The target is a response regulatory domain-containing protein from Actinomycetota, and the sequence shown may be just one domain of it.

Target sequence: MTTAAKPIIIVYSDDSSVRSAIVAALGKRVAADMPEHQIQEFATGPALRAFVDRKSASGALRADLFILDGEAVPEGGMGIARQLKDEVFNCPPVLLITGRREDAWLAAWSRAEASVIHPIDPFTLANTVADLLRTQTTASIR

Starting binder, an 83-residue minibinder: SREYEEAKKIYEELLKEVEEKWKIVTKEVEELEKSGEDEKLYIEKLSLYYRYKLAYMALKEMERKGEYSLEPLRGIKSYVNRR

Predicted starting complex, target first:
């Protein structure tokens, strides 16, 4: 069966209100012309790492985008982003949510494809996610 | 160049600061893990541990590449010292 799968968006933050804000901002679709997505939430770095490791080992990792809270406690998303980019073959896009504009250099160092700043603006977040997901679809057509 | 040498000096000072801070907080985390007495303080120290680790990794990559510049160093310094 070759039907298109729903995008899977991984959301990481220790703060449940941050995760809720992300989920609310994305809604069922990030744009009218985008498919409905699935959200998988993680509250700790170890839980996210275990999920990625288990799925990668089985060849079953299905993630189309990571949204990582750079302000997460105790383990911030910027270090996790760098680890994912270093360790995951053909790592999906990573979007970081940073605490300050001057964090942009560290976000770039992590090799995240995009960043937005706290507090989350739903319009900005949804548009950024849509752009990242569209880039994945275009690349796969080649 | 004069800019390169200035940046390298700032790098050296910042690396020393980060290494010392990371070393101290690592011991604090280890002690709090063993005692189990103050979970709030443990989480605070563990957050600092990850902050200094990230700063260290970024600085060592700069050293490995030999590419010292002021803007990245200012960013790392700001990150290390935020509340």
């Amino acid at each position: 069966m070759t039907t298109a799968a729903k995008p899977i968006i991984i959301v990481y933050s220790d703060d449940s209100s941050v995760r809720s804000a992300i989920v609310a901002a994305l809604g069922k679709r990030v744009a009218a012309d985008m498919p409905e997505h699935q959200i998988q939430e993680f509250a700790t770095g170890p839980a996210l790492r275990a999920f990625v490791d288990r799925k990668s080992a089985s060849g079953a990792l299905r993630a189309d985008l990571f949204i990582l809270d750079g302000e997460a406690v105790p383990e911030g998303g910027m270090g996790i982003a760098r680890q994912l980019k270093d360790e995951v073959f053909n790592c999906p896009p990573v979007l970081l949510i940073t605490g300050r504009r001057e964090d942009a250099w560290l976000a770039a160092w992590s090799r995240a494809e995009a960043s937005v700043i706290h507090p989350i603006d739903p319009f900005t977040l949804a548009n950024t996610v849509a752009d990242l997901l569209r880039t994945q679809t275009t690349a796969s057509i080649r | 160049s004069r800019e390169y040498e200035e940046a390298k000096k700032i790098y050296e000072e910042l690396l020393k600061e980060v290494e010392e801070k990371w070393k101290i907080v690592t011991k604090e985390v280890e002690e709090l893990e063993k005692s189990g007495e103050d979970e709030k303080l443990y989480i605070e120290k563990l957050s600092l541990y990850y902050r200094y680790k990230l700063a260290y990794m970024a600085l060592k990559e700069m050293e490995r590449k030999g590419e010292y510049s002021l803007e990245p160093l200012r960013g790392i310094k700001s990150y290390v010292n935020r509340r």

The site on the target combines helical residues M78, G79, R82, E102, D103, W105, L106 and W109 with loop residues E71, V73, P74, E75 and R100. The binder meets it mainly through its second and third helices. All structures and outcomes here are computed by a structural model, so they are plausible predictions that no experiment has checked. Each design is made from the best one so far, the incumbent, and compared with it.

What happens with M57L, in the binder's second helix?

Prediction: The design is about as likely to bind as the starting incumbent. Leucine rests against target W109 just as methionine does, which suggests that either hydrophobic side chain can cover this part of the ring. The mutation is not kept.

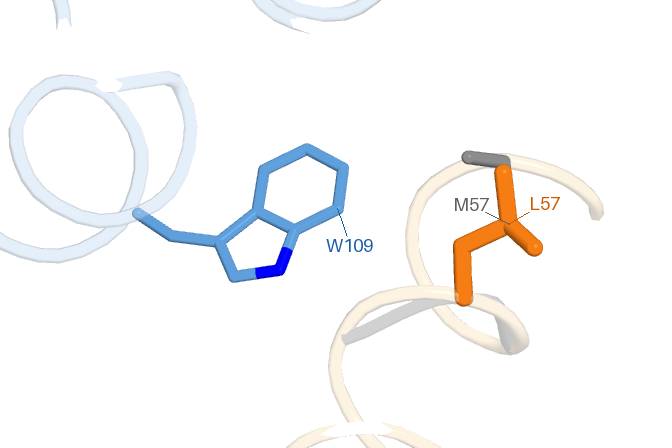
M57L beside target W109, with the old side chain in gray, the new one in orange and the target in blue. These views use one predicted model apiece and draw its polar contacts as dashes; the description keeps to bonds found in a majority of the models.

How does L54F, one turn earlier in that helix, fare?

Prediction: The model sees no real change in the chance of binding, so leucine stays. Leucine touches target M78 and W109, and the larger phenylalanine also reaches G79 and L106. Binder I76 gains contact with target L106 too, but binder E61 loses its salt bridge to target R82 and its hydrogen bond to target W109. The added packing and lost polar contacts may cancel.

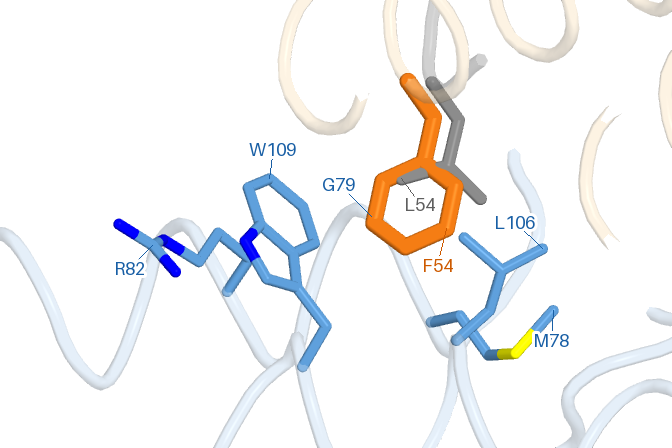
L54F among target M78, G79, R82, L106 and W109.

What about I43E+I76V, which alters the second and third helices together?

Prediction: Binding is no more or less likely, and the incumbent stands. Binder position 43 only grazes target P74 with either side chain, while the shorter valine at 76 still reaches target W105. The main contacts appear to survive both mutations.

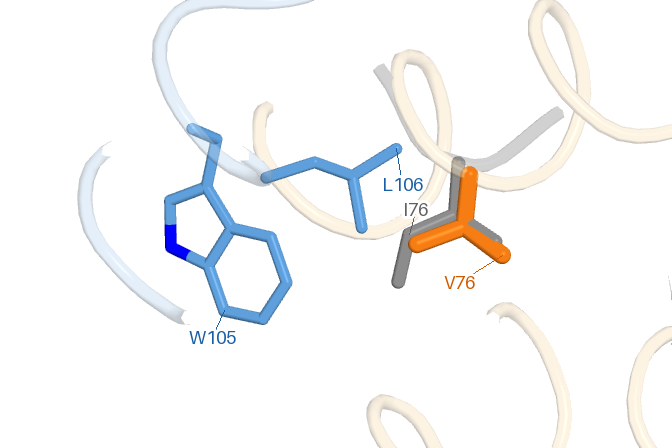
I76V near target W105 and L106.

Where does L54M+S78H lead, with methionine in the second helix and histidine in the third?

Prediction: By the model, this design is less likely to bind, and it is dropped. Methionine keeps the contacts with target M78 and W109 and adds L106. Histidine, like serine, only brushes target R100 and E102. These contacts do not explain the decline, and neither mutation can be blamed alone.

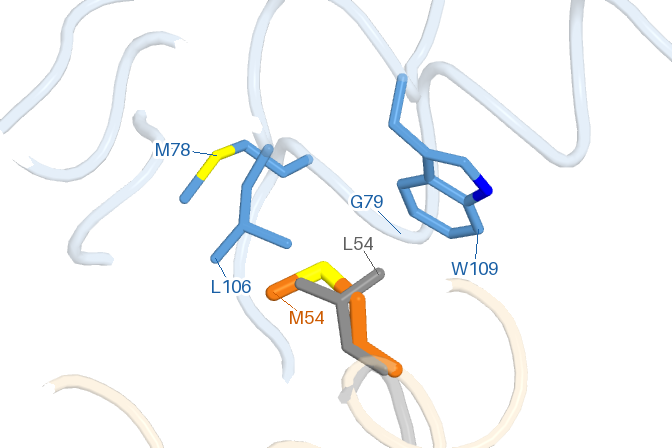
L54M with target M78, G79, L106 and W109.

Does a positive charge in the third helix, S78K, make a difference?

Prediction: The likelihood of binding stays about level, so serine is retained. Lysine could in principle pair with target E102, but target R100 is also nearby, and it settles on no partner. Binder A58 also loses its contact with target W105, at no evident cost.

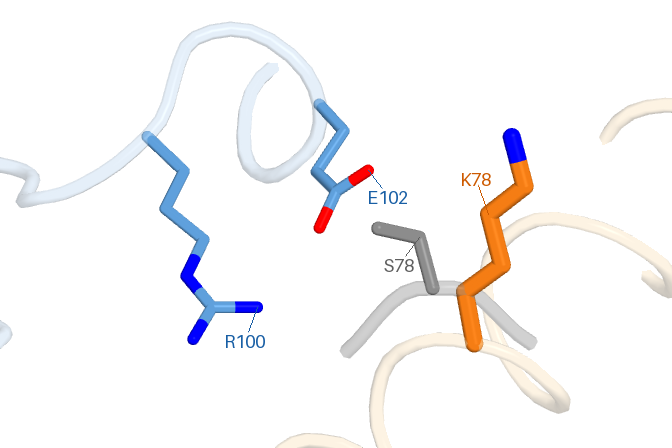
S78K near target R100 and E102.

What follows from E61K, a charge reversal in the second helix?

Prediction: Binding becomes less likely, and the incumbent keeps E61. The glutamate forms a salt bridge with target R82 and a hydrogen bond with target W109. Lysine gives up both and puts a positive charge beside the arginine, while binder A58 loses its hold on target W105. Exchanging attraction for repulsion is the probable cause.

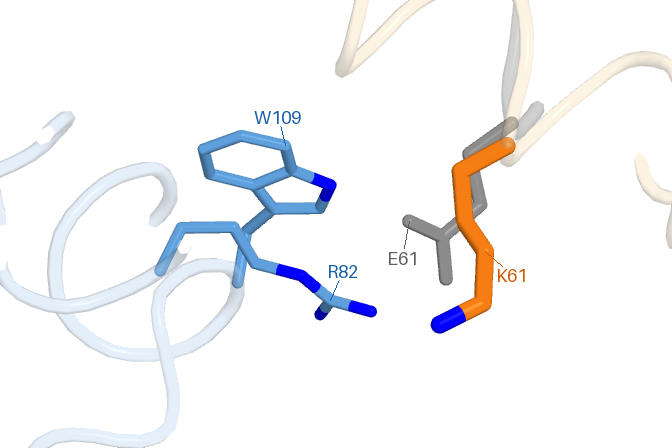
E61K alongside target R82 and W109.

How does the model treat I43V, which trims a second-helix side chain by one carbon?

Prediction: This design and the incumbent are about equally likely to bind, so nothing is carried forward. Both side chains merely skim target V73 and P74, which suggests that the extra carbon contributes little at this edge of the site.

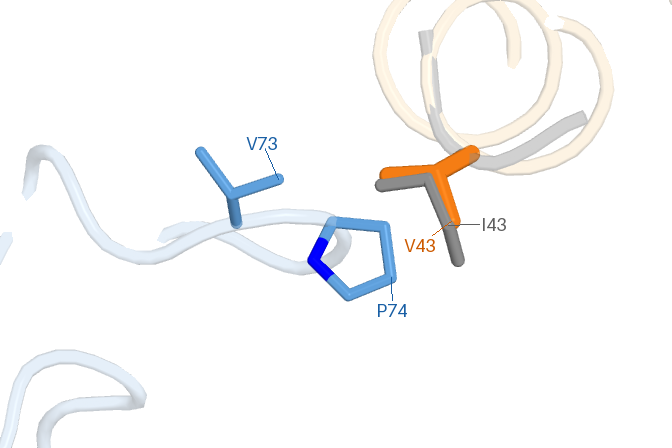
I43V next to target V73 and P74.

What comes of A58G+R82E, in the binder's second helix and its closing loop?

Prediction: The pair makes the design less likely to bind and is discarded. Binder R82 forms a salt bridge with target D103 but lies against the like-charged target R100. Glutamate pairs with R100 instead, and binder S78 gains a hydrogen bond to that same arginine. Glycine, however, removes the methyl group that sits against target W105 and W109, and binder E61 loses its hydrogen bond to W109. Lost packing and a more flexible helix may outweigh the new pairing, though the mutations are not tested separately.

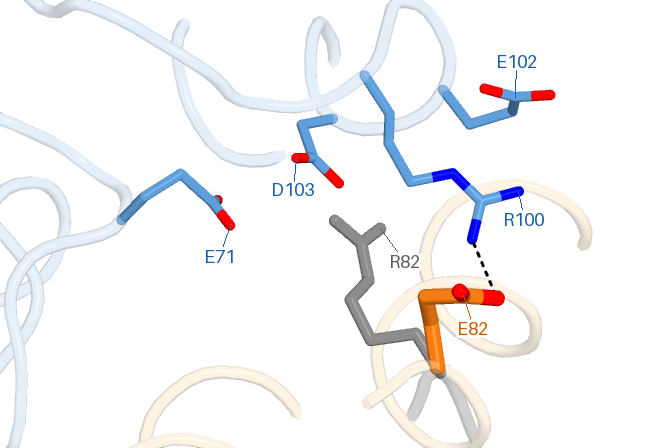
Binder R82E with target E71, R100, E102 and D103.

What do two aspartates in the second helix, I43D+S47D, do?

Prediction: The model finds binding less likely, and neither is kept. Binder D43 stays marginal, while D47 presses against target V73 and P74, which serine hardly reaches. Binder S78 gains a hydrogen bond to target E102, but binder Y50 loses contact with target P74, as does binder A58 with target W105. A carboxylate probably suits this nonpolar patch poorly, since it sheds water without finding a partner, but its share of the effect is unknown.

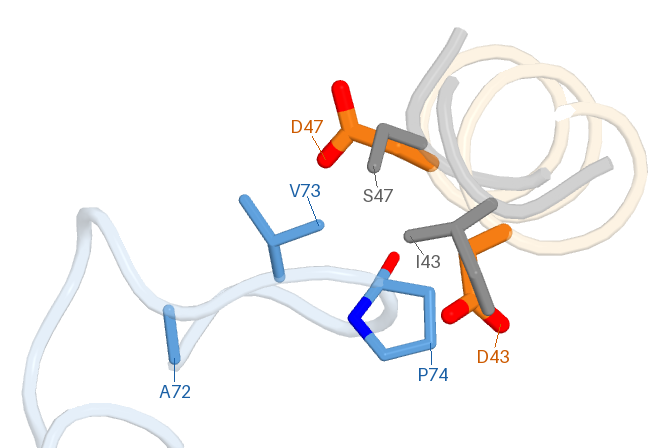
I43D+S47D beside target A72, V73 and P74.

And M57I+R82T, which puts branched side chains in the binder's second helix and closing loop?

Prediction: The chance of binding is much the same, leaving the incumbent in place. Isoleucine still covers target W109. Threonine gives up the salt bridge to target D103 but replaces the like-charge encounter with target R100 by a hydrogen bond. Binder S47 and L54 gain contact with target P74 and G79 respectively, and binder R51 pairs with target E71, while binder A58 parts from target W105. New contacts do not necessarily add up to a better design.

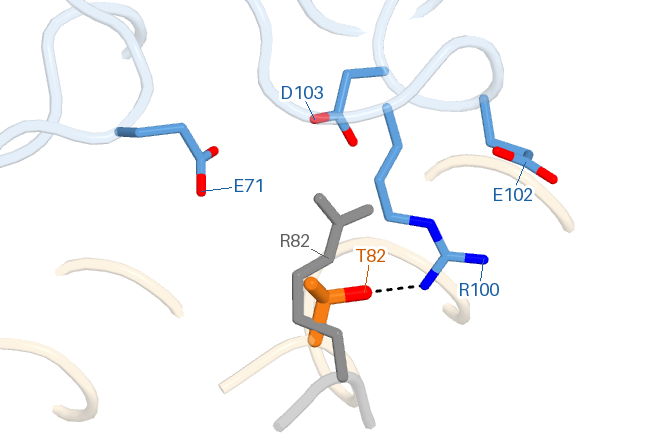
Binder R82T amid target E71, R100, E102 and D103.

What is the effect of A58P, a proline in the second helix?

Prediction: This design is more likely to bind, by the model, and becomes the incumbent. Proline lies against target W105 and W109, the same partners as alanine, so the contacts alone do not explain the gain. Proline usually strains a helix, but here its compact ring may fit the tryptophans well or subtly adjust the backbone.

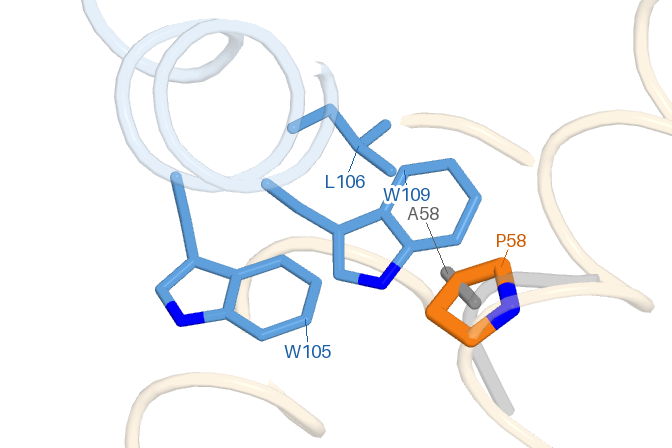
A58P with target W105, L106 and W109.

With P58 in place, how does the second-helix mutation L54I turn out?

Prediction: The modelled chance of binding falls, so leucine remains. Isoleucine touches target G79 in place of M78 and W109, and binder Y79 also loses contact with target M78. The two side chains are the same size, but isoleucine branches closer to the backbone, so shape appears to matter here as well as hydrophobicity.

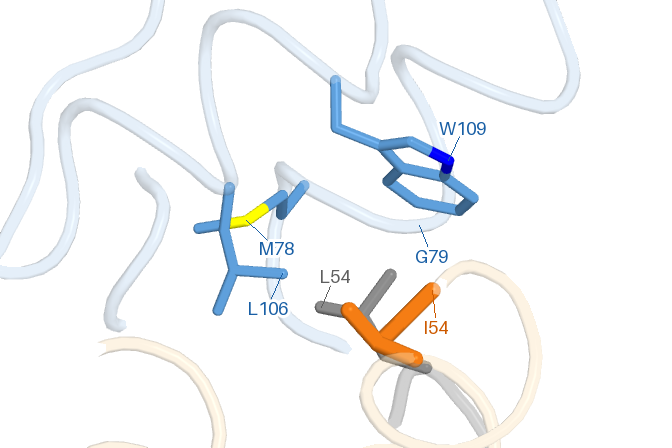
L54I near target M78, G79, L106 and W109.

What happens with P58A+P72G, which restores alanine in the second helix and puts glycine in the third?

Prediction: Binding is more likely than for the P58 incumbent, and this design takes its place. Binder A58 keeps contact with target W109 but not W105, and G72 only brushes W105. Binder E71 now lies against that tryptophan. Since position 58 is back where it began, P72G alone separates this design from the start and accounts for the predicted gain over it. Removing the proline may let the third helix settle differently around target W105. Whether P58 would help alongside G72 is untested.

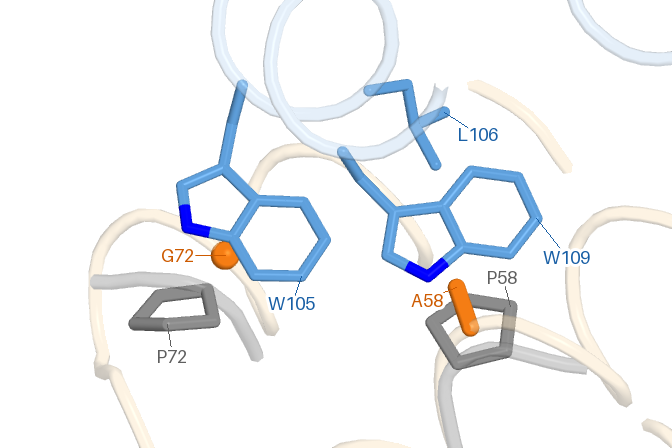
P58A+P72G around target W105, L106 and W109.

Does E3A, which removes a charge from the first helix, change anything?

Prediction: The design is about as likely to bind as the G72 incumbent, which stays. Neither glutamate nor alanine makes lasting contact with the target, which probably explains the indifference.

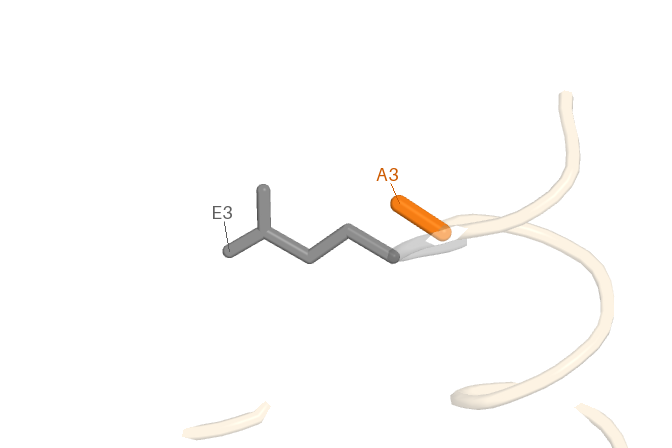
E3A, with no target residue close enough to draw.

How about S69N, in the loop before the binder's third helix?

Prediction: The model's outlook for binding is essentially unchanged, and the mutation is left behind. Serine and asparagine are both small and polar, and each makes only glancing contact with target W105.

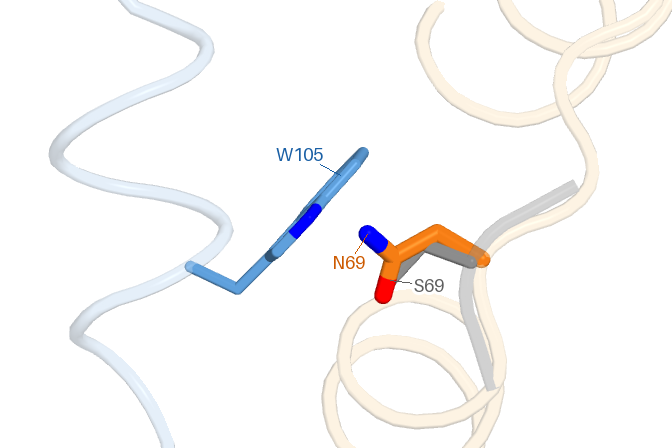
S69N near target W105.

What does I10K do, replacing a hydrophobic residue in the first helix with a charged one?

Prediction: Binding is neither more nor less likely, so isoleucine stays. Binder position 10 has no consistent target partner before or after, and the added charge seems to leave the interface alone.

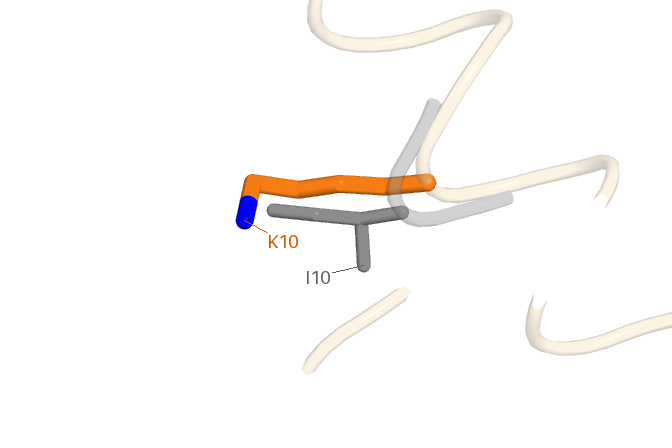
I10K, with no target residue within drawing range.

What results from G72V+I76M, both in the third helix?

Prediction: The design is less likely to bind and is set aside. Valine makes fuller contact with target W105 than glycine does, but binder M62 and E71 both lose that ring. Methionine at 76 keeps target W105 but lacks isoleucine's contact with target L106. Binder Y79 trades target M78 for W105, and binder L54 gains target G79. The pair seems to disturb the packing around the tryptophan, though either mutation could be responsible.

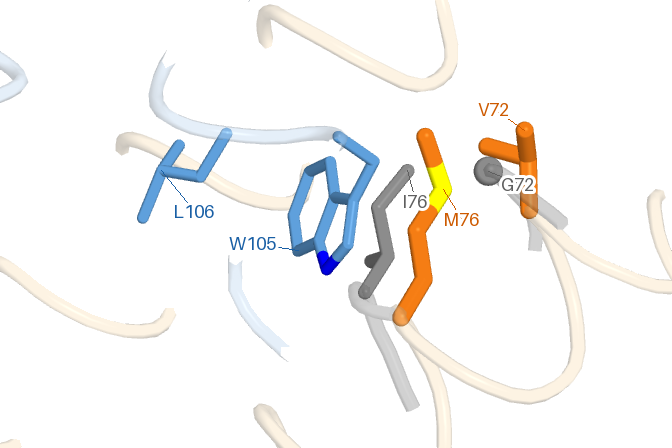
G72V+I76M beside target W105 and L106.

The best design overall is the starting binder with P72G alone. By the model, it is more likely to bind than the start, and its interface is predicted with confidence.

Final sequence: SREYEEAKKIYEELLKEVEEKWKIVTKEVEELEKSGEDEKLYIEKLSLYYRYKLAYMALKEMERKGEYSLEGLRGIKSYVNRR

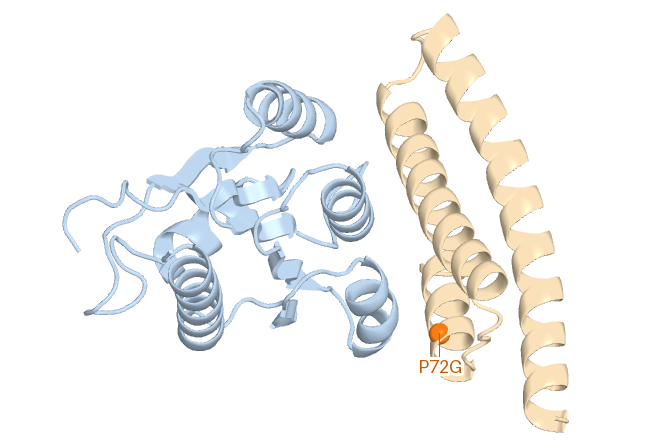
The whole final complex, with the target in pale blue, the binder in pale orange and orange spheres marking the difference from the start, P72G.

The predictions favor a binder that covers target M78, W105, L106 and W109 with well-fitted hydrophobic side chains. Binder L54, M57, A58, M62, I76 and Y79 supply that surface, while L46, S47 and Y50 cover target P74. On the binder, position 54 suits leucine or phenylalanine, and 57 accepts methionine, leucine or isoleucine. Position 58 takes a compact nonpolar residue, alanine or, at least alongside P72, proline. Glycine is favored at 72, perhaps because it lets binder E71 reach target W105.

Among the polar contacts, the predictions favor glutamate at binder position 61, facing target R82 and W109. Binder S78 and R82 meet the charged patch around target R100 but appear more replaceable, and binder positions 3, 10, 43 and 69 tolerate the single mutations tried. The binder changes to avoid are a positive charge at 61 and isoleucine at 54, along with L54M+S78H, A58G+R82E, I43D+S47D and G72V+I76M, which are disfavored as pairs and untested singly.